Biochemist: The target is a DUF995 domain-containing protein from Roseovarius azorensis.

Target sequence: MRADWNIFDPEEQLVQGNIHKPDFDIASGKEQGLSLKRIDAQEVARMYFGKTWRWEDGHAYFGNNGALTATAENNSVGEGKWYVTGKGELCIEARWSSANYDSVDNKRCWAHAGDNSARIWQTPTSDMRAWHVFEPGKNLINGNPYARRFTHLKRKSDG

Starting minibinder: MITQRIPFELNGRPYTLRKEEGDRYYLVHDGKEYRLTESEYQRLLSYLFFNRKKMAEYIEEILRR

Structure prediction before any mutation:
């Protein structure tokens, strides 16, 4: 297994699962019957490594050695790194650019938890109350199917 | 002096995120400037790249100021 952990979540665009208990210690879930348990950092890393995450208007590839490439709306490209913290938080640190603006750095992280029905839940660490269901089988694709599009947009952004 | 300028569209309407020297941050729309904290600016940047629906919702809150 790789020791260099980097991964990400575009899933704020999925139907927001309203987790009644966005609490990592489980106690807050008992009133609504939902119990969430944080997913181990290595398991989070394995979930994303070597895959492309697709969201409505963008995608991100989680490559070797923590390399991250991504595209987003308005032909923006992101390039940087991904990793998973010891708390199982997926973080992306990327520089974004396009033909319409120079560049801007952005960092965003997500926490991951599982429920008793084997569903995976995510929330951005900037809002630990916004847990929503994440479906890896639906939104994560093996490999880097958008590599040519990224390269094309990167050249236009650099131009 | 302007150090970042990011034009974008939401629902066919143009906006600009703008950063200036002295840690001044703005959302620009219809010729009006809406002053932002650094945290609000970074939140909008994250939404611009990762969640355009949430961005639209958050901008509506800002415009009501």
């Amino acid at each position: 297994m790789r020791a260099d952990w980097n991964i990400f979540d575009p899933e704020e665009q999925l139907v927001q699962g309203n987790i009644h208990k966005p609490d990592f210690d489980i106690a807050s879930g008992k009133e609504q019957g939902l119990s969430l348990k944080r997913i181990d950092a290595q398991e989070v890393a394995r979930m994303y490594f070597g895959k492309t995450w697709r969201w409505e208007d963008g995608h991100a590839y989680f490559g070797n050695n923590g390399a991250l490439t991504a595209t987003a709306e308005n032909n923006s490209v992101g390039e940087g790194k991904w990793y998973v913290t010891g708390k199982g938080e997926l973080c992306i640190e990327a520089r974004w650019s396009s033909a319409n603006y120079d560049s801007v750095d952005n960092k965003r992280c997500w926490a991951h938890a599982g429920d008793n029905s084997a569903r995976i839940w995510q929330t951005p660490t900037s809002d630990m109350r916004a847990w929503h269901v994440f479906e890896p089988g639906k939104n994560l694709i093996n490999g880097n199917p958008y590599a040519r599009r990224f390269t094309h947009l990167k050249r236009k952004s650099d131009g | 002096m302007i150090t970042q300028r990011i034009p974008f569209e939401l629902n066919g309407r143009p906006y600009t995120l703008r950063k200036e020297e002295g840690d001044r941050y703005y959302l620009v729309h219809d010729g009006k400037e809406y002053r932002l904290t650094e945290s609000e600016y970074q939140r909008l940047l994250s939404y611009l790249f990762f969640n355009r629906k949430k961005m639209a919702e958050y901008i509506e809150e800002i415009l009501r100021r």

Structural biologist: All structures and binding effects here are computed predictions, presumably reasonable but not measured.

Biochemist: What does L45->K do in the binder's first helix?

Structural biologist: It scores far below the starting design, our baseline. The leucine rests against target V104, and with lysine the binder cannot be placed reliably. A charge probably suits that nonpolar contact poorly.

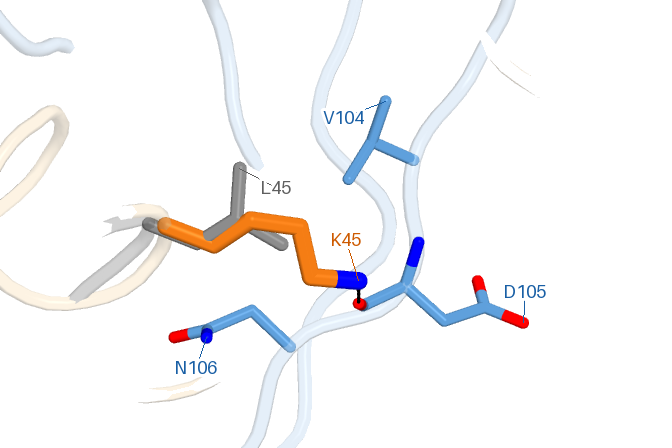
L45->K, with the old side chain gray, the new one orange, and target V104, D105 and N106 blue. Dashes in these pictures mark polar contacts in a single prediction; only those that persist from model to model count as bonds in the text.

Biochemist: And S46->G, next door?

Structural biologist: Predicted affinity is about the same, so the baseline stays. Serine hydrogen-bonds to target N106 and lies against R108. Glycine only grazes them, and binder F49 loses its contact with N106, so these interactions appear dispensable.

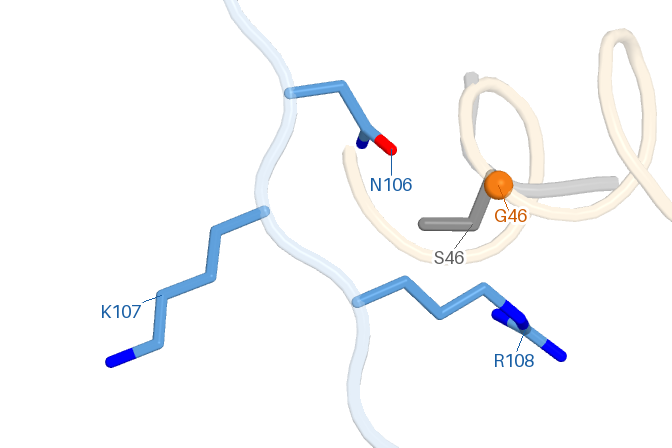
S46->G beside target N106, K107 and R108.

Biochemist: What about S46->G/F49->P?

Structural biologist: That scores far below the baseline, with no credible bound arrangement. Binder F49 normally nestles among target A72, S76, W96, Y101, V104 and N106. Since the glycine alone is tolerated, proline is the likely cause: it removes the aromatic ring and may distort the helix.

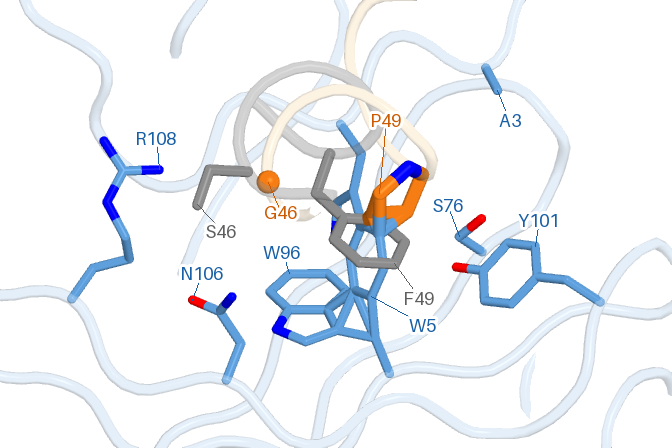
S46->G/F49->P with target S76, W96, Y101, N106 and R108.

Biochemist: How does Q4->I/Y41->F fare, in the first strand and first helix?

Structural biologist: The modelled interaction gets stronger, and this becomes the baseline. Binder position 4 touches target V104 before and after, and nonpolar isoleucine may match valine better. Neither residue at 41 makes a lasting target contact, but the trial cannot separate the two substitutions.

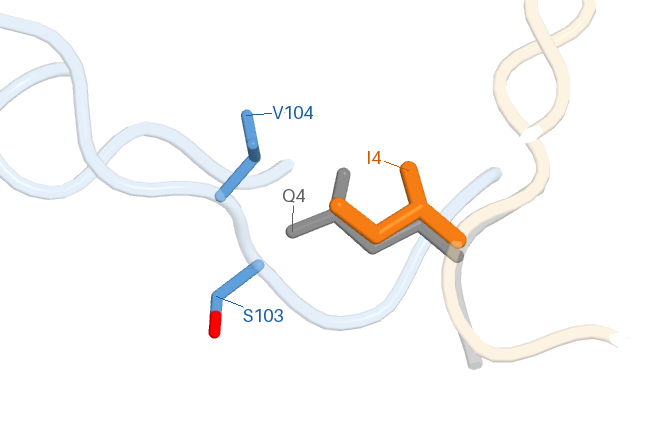
Q4->I near target S103 and V104.

Biochemist: What happens with F49->V/F50->E in the first helix?

Structural biologist: Predicted affinity is much lower, and no dependable complex emerges. In the baseline, binder F49 adds a backbone hydrogen bond to target W55, while binder F50 sits against target W55, I92, W96, R108 and W110. Replacing one ring with a small side chain and the other with an acid probably undoes this largely hydrophobic fit.

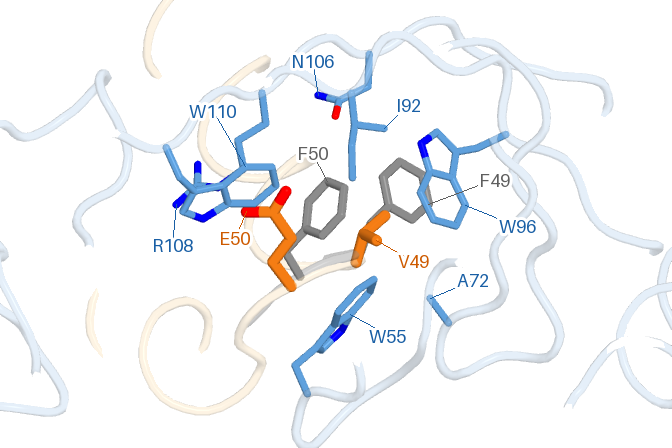
F49->V/F50->E overlaid on the earlier pose, with target W55, A72, I92, W96 and W110.

Biochemist: And F49->Y/R52->Q, which reaches into the second helix?

Structural biologist: It scores far below the baseline, and the binder's placement becomes uncertain. Tyrosine adds a hydroxyl to a closely surrounded ring. Binder R52 had contacted target D57 and formed a salt bridge with E73, which neutral glutamine cannot make. Either change could contribute.

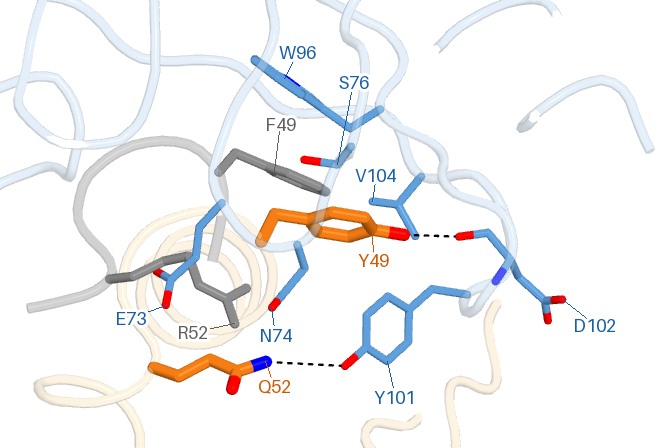
F49->Y/R52->Q with target E73, S76, W96, Y101 and V104.

Biochemist: What does N51->D do in the loop between those helices?

Structural biologist: Predicted affinity is higher, so the substitution joins the baseline. Both residues only brush target D57, and the contacts don't explain the gain.

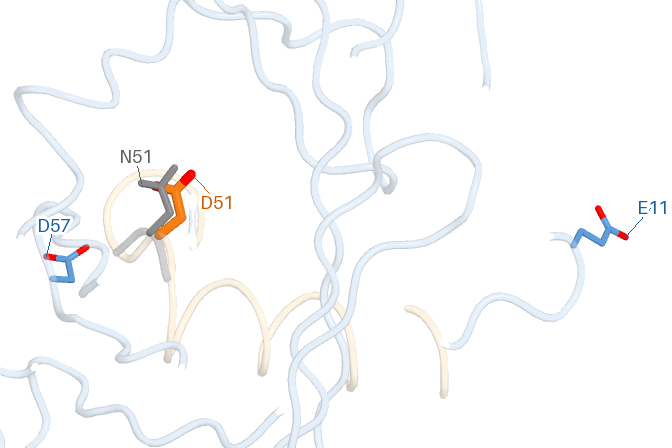
N51->D near target E11 and D57.

Biochemist: What about R52->Q alone?

Structural biologist: The modelled interaction gets weaker. Glutamine still touches target E73, but the salt bridge is gone, as are the backbone hydrogen bond and packing with target D57. A new hydrogen bond from binder Q42 to the backbone of target D105 apparently doesn't compensate. Arginine seems to suit this acidic patch, and it stays.

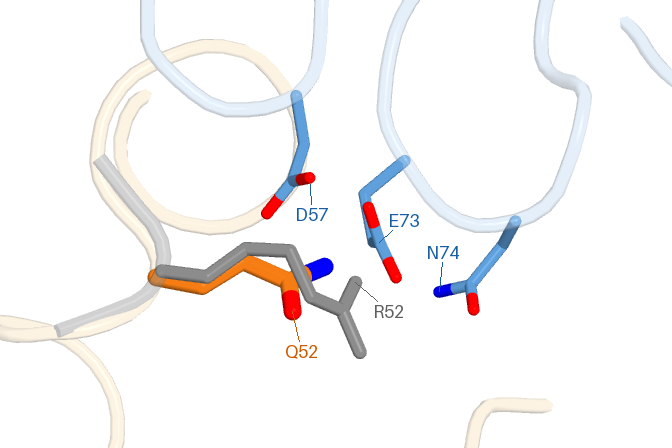
R52->Q beside target D57, E73 and N74.

Biochemist: How about Q42->R/L45->R, along the first helix?

Structural biologist: The pair scores far below the baseline and yields no convincing complex. Binder Q42 had only skimmed target D105 and N106, while binder L45 met target V104. As with lysine, a charge at 45 is a plausible cause, though it isn't isolated here.

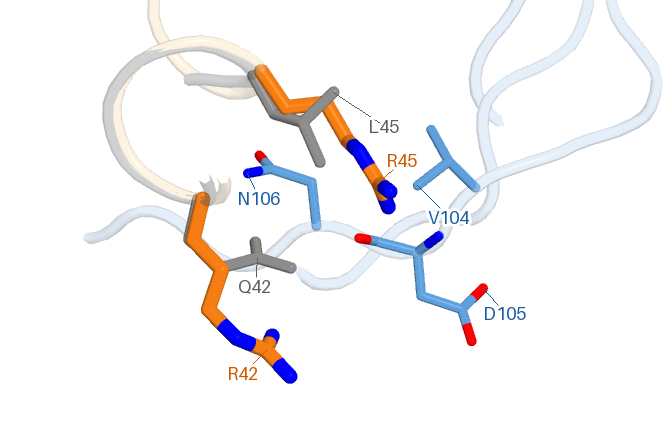
Q42->R/L45->R overlaid on the earlier pose, with target V104, D105 and N106.

Biochemist: And S39->E/R43->E, in the same helix?

Structural biologist: This scores above the baseline, and both substitutions are carried forward. Neither original residue engages the target consistently, and nor does binder E39. Binder E43, however, gains a salt bridge to target R108 and a hydrogen bond to S126. Complementary charge may explain the pair's gain, even though binder R52 loses its backbone hydrogen bond to target D57.

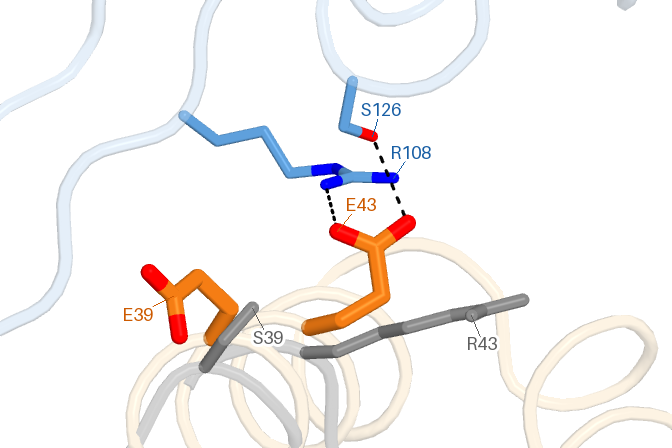
S39->E/R43->E with target R108 and S126.

Biochemist: What comes of E43->D/F49->Y?

Structural biologist: The modelled interaction gets much weaker. The shorter aspartate keeps the bridge to target R108 but loses the bond to S126. Tyrosine gains a hydrogen bond to target Y101 while giving up contact with V104 and N106. Both losses may matter.

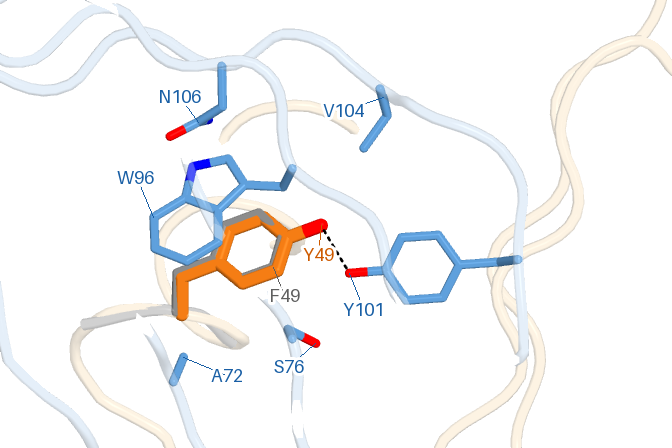
F49->Y among target A72, S76, W96, Y101, V104 and N106.

Biochemist: What about E9->Q/Y47->F, in the first strand and first helix?

Structural biologist: Predicted affinity is essentially unchanged, and neither is kept. Before and after, binder position 9 only grazes target N74, and binder position 47 does the same with target R108.

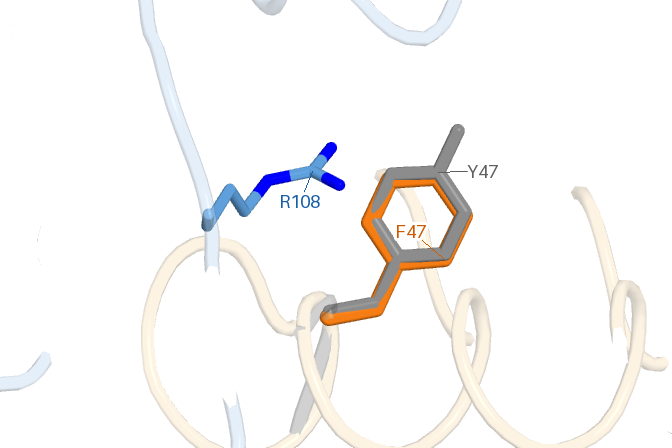
Y47->F near target R108.

Biochemist: And E9->N?

Structural biologist: It scores level with the baseline, which stands. Asparagine has the same marginal contact with target N74, so the charge here seems to matter little.

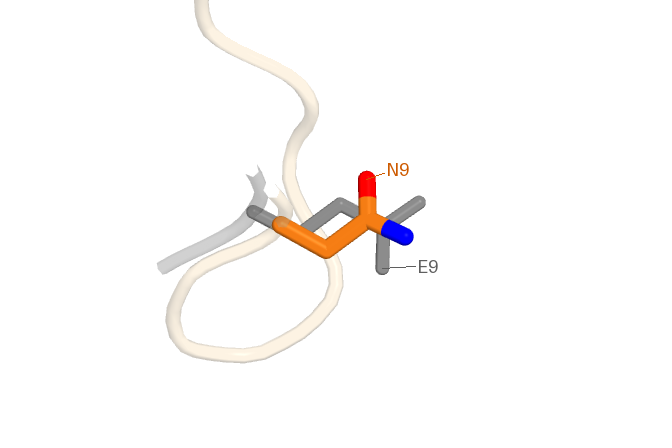
E9->N, with no target residue close enough to draw.

Biochemist: How does Y47->F/F50->L do?

Structural biologist: Predicted affinity is lower. Binder position 47 stays peripheral. Leucine at 50 keeps most of the ring's partners and adds a backbone hydrogen bond to target W55, but no longer reaches target I92. It may fill that site less completely, although neighbouring contacts also shift.

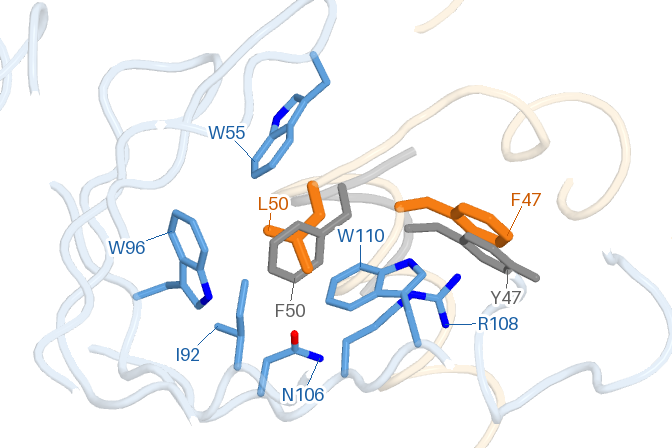
Y47->F/F50->L with target W55, I92, W96, R108 and W110.

Biochemist: And L45->Q/Y47->E?

Structural biologist: That scores below the baseline. Glutamine still meets target V104, glutamate hardly engages target R108, and binder K54 even gains a salt bridge to target D127. The contacts offer no clear explanation, though a polar amide may be a poorer partner for valine.

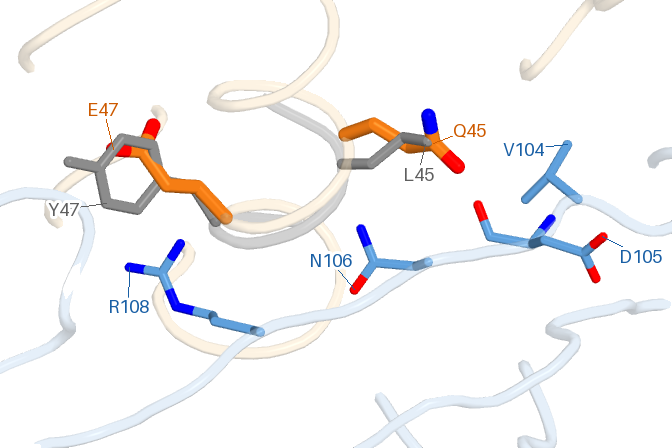
L45->Q/Y47->E beside target V104, D105, N106 and R108.

Biochemist: What does E43->W/F49->M give?

Structural biologist: A much weaker modelled interaction. Tryptophan leans against target S126 but loses the hydrogen bond there and the salt bridge to R108. Methionine keeps target A72, S76 and W96 but lets go of V104 and N106. Lost charge pairing and reduced packing could both contribute.

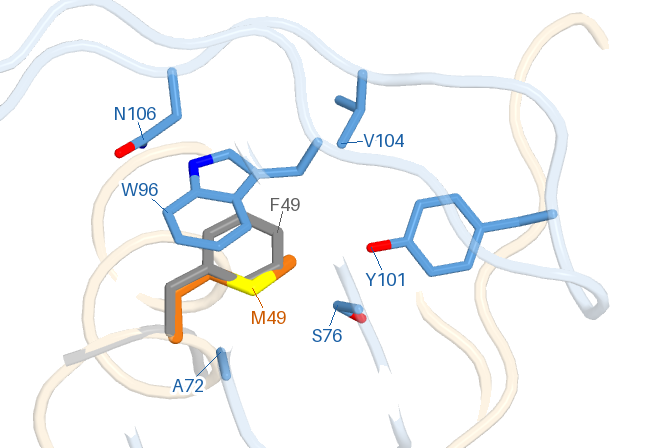
F49->M among target A72, S76, W96, Y101, V104 and N106.

Biochemist: What about R13->K, in the second strand?

Structural biologist: Predicted affinity holds steady, and so does the baseline. Both residues are positive, and neither has a persistent target contact.

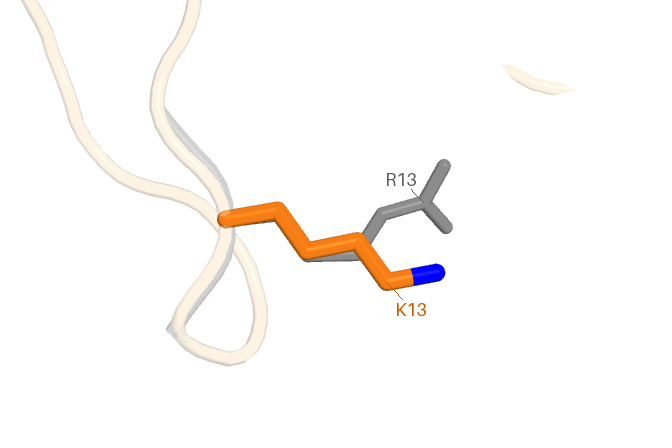
R13->K, with no target residue near enough to show.

Biochemist: And L48->V/F49->Y, in the first helix?

Structural biologist: It scores below the baseline. Valine loses leucine's faint contact with target E73, and tyrosine keeps target V104 but loses N106. The binder's first strand gains contacts with target Y101 and D102, apparently without making up the difference. Every trial with tyrosine at 49 scores lower, though it always comes with another substitution.

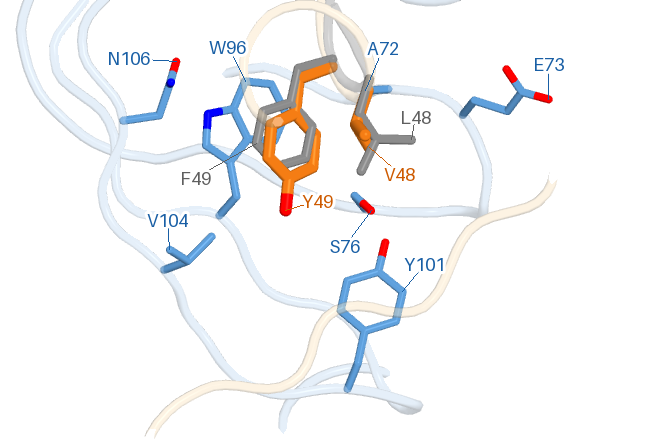
L48->V/F49->Y with target E73, W96, Y101, V104 and N106.

Biochemist: What happens with P7->R/F50->G, in the first strand and first helix?

Structural biologist: Predicted affinity is far lower. Arginine gains a backbone hydrogen bond to target N74, which proline only skimmed. Glycine, though, reduces the whole contact network of binder F50 to a glancing touch on target W55, and binder F49 loses its hold on target W55 and A72. Emptying that hydrophobic site probably outweighs the new bond.

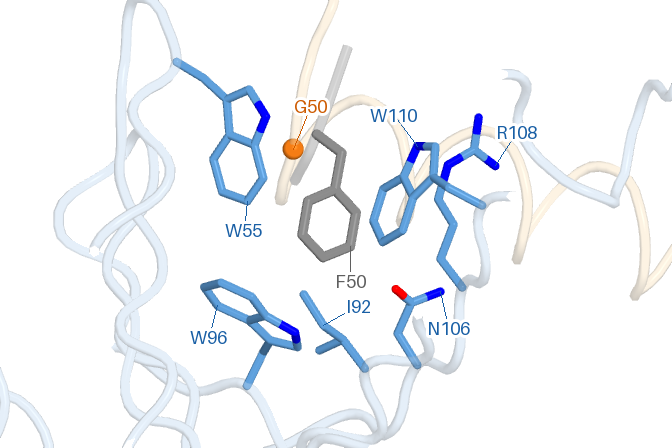
F50->G with target W55, I92, W96, R108 and W110.

Biochemist: Which design comes out best overall?

Structural biologist: The one carrying Q4->I/S39->E/Y41->F/R43->E/N51->D. Its predicted affinity is far higher than the starting design's, and its interface is modelled with confidence.

Final sequence: MITIRIPFELNGRPYTLRKEEGDRYYLVHDGKEYRLTEEEFQELLSYLFFDRKKMAEYIEEILRR

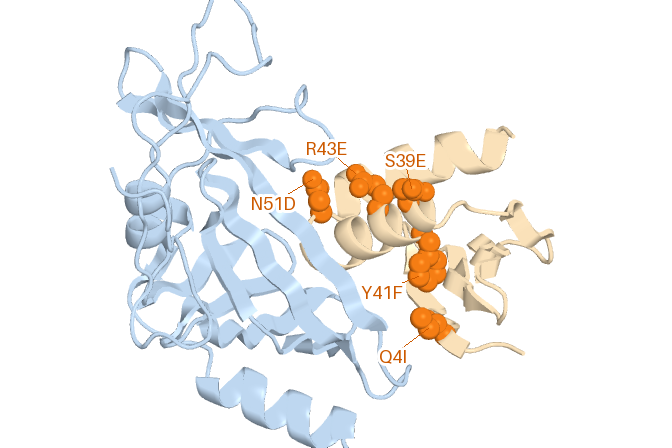
The final complex, with the target pale blue, the binder pale orange and side chains that differ from the start as orange spheres.

Biochemist: So what does this target want from a binder?

Structural biologist: The predictions favor phenylalanines at binder positions 49 and 50, against the target surface around W55 and W96. Beside them, nonpolar I4, I6 and L45 on the binder cover target V104. Complementary charges complete the interface: glutamate at 43 for target R108 and S126, and arginine at 52 for target E73. Aspartate at 51 is also favored, for unclear reasons.

Binder Q42 and S46 hydrogen-bond to target N106, though 46 tolerates glycine, and binder positions 9, 13 and 47 accept mild changes. The predictions argue against a positive charge at 45 or losing the arginine at 52. Judging from paired substitutions, they also disfavor a polar residue at 45, tyrosine at 49, and trading either phenylalanine for a nonaromatic side chain.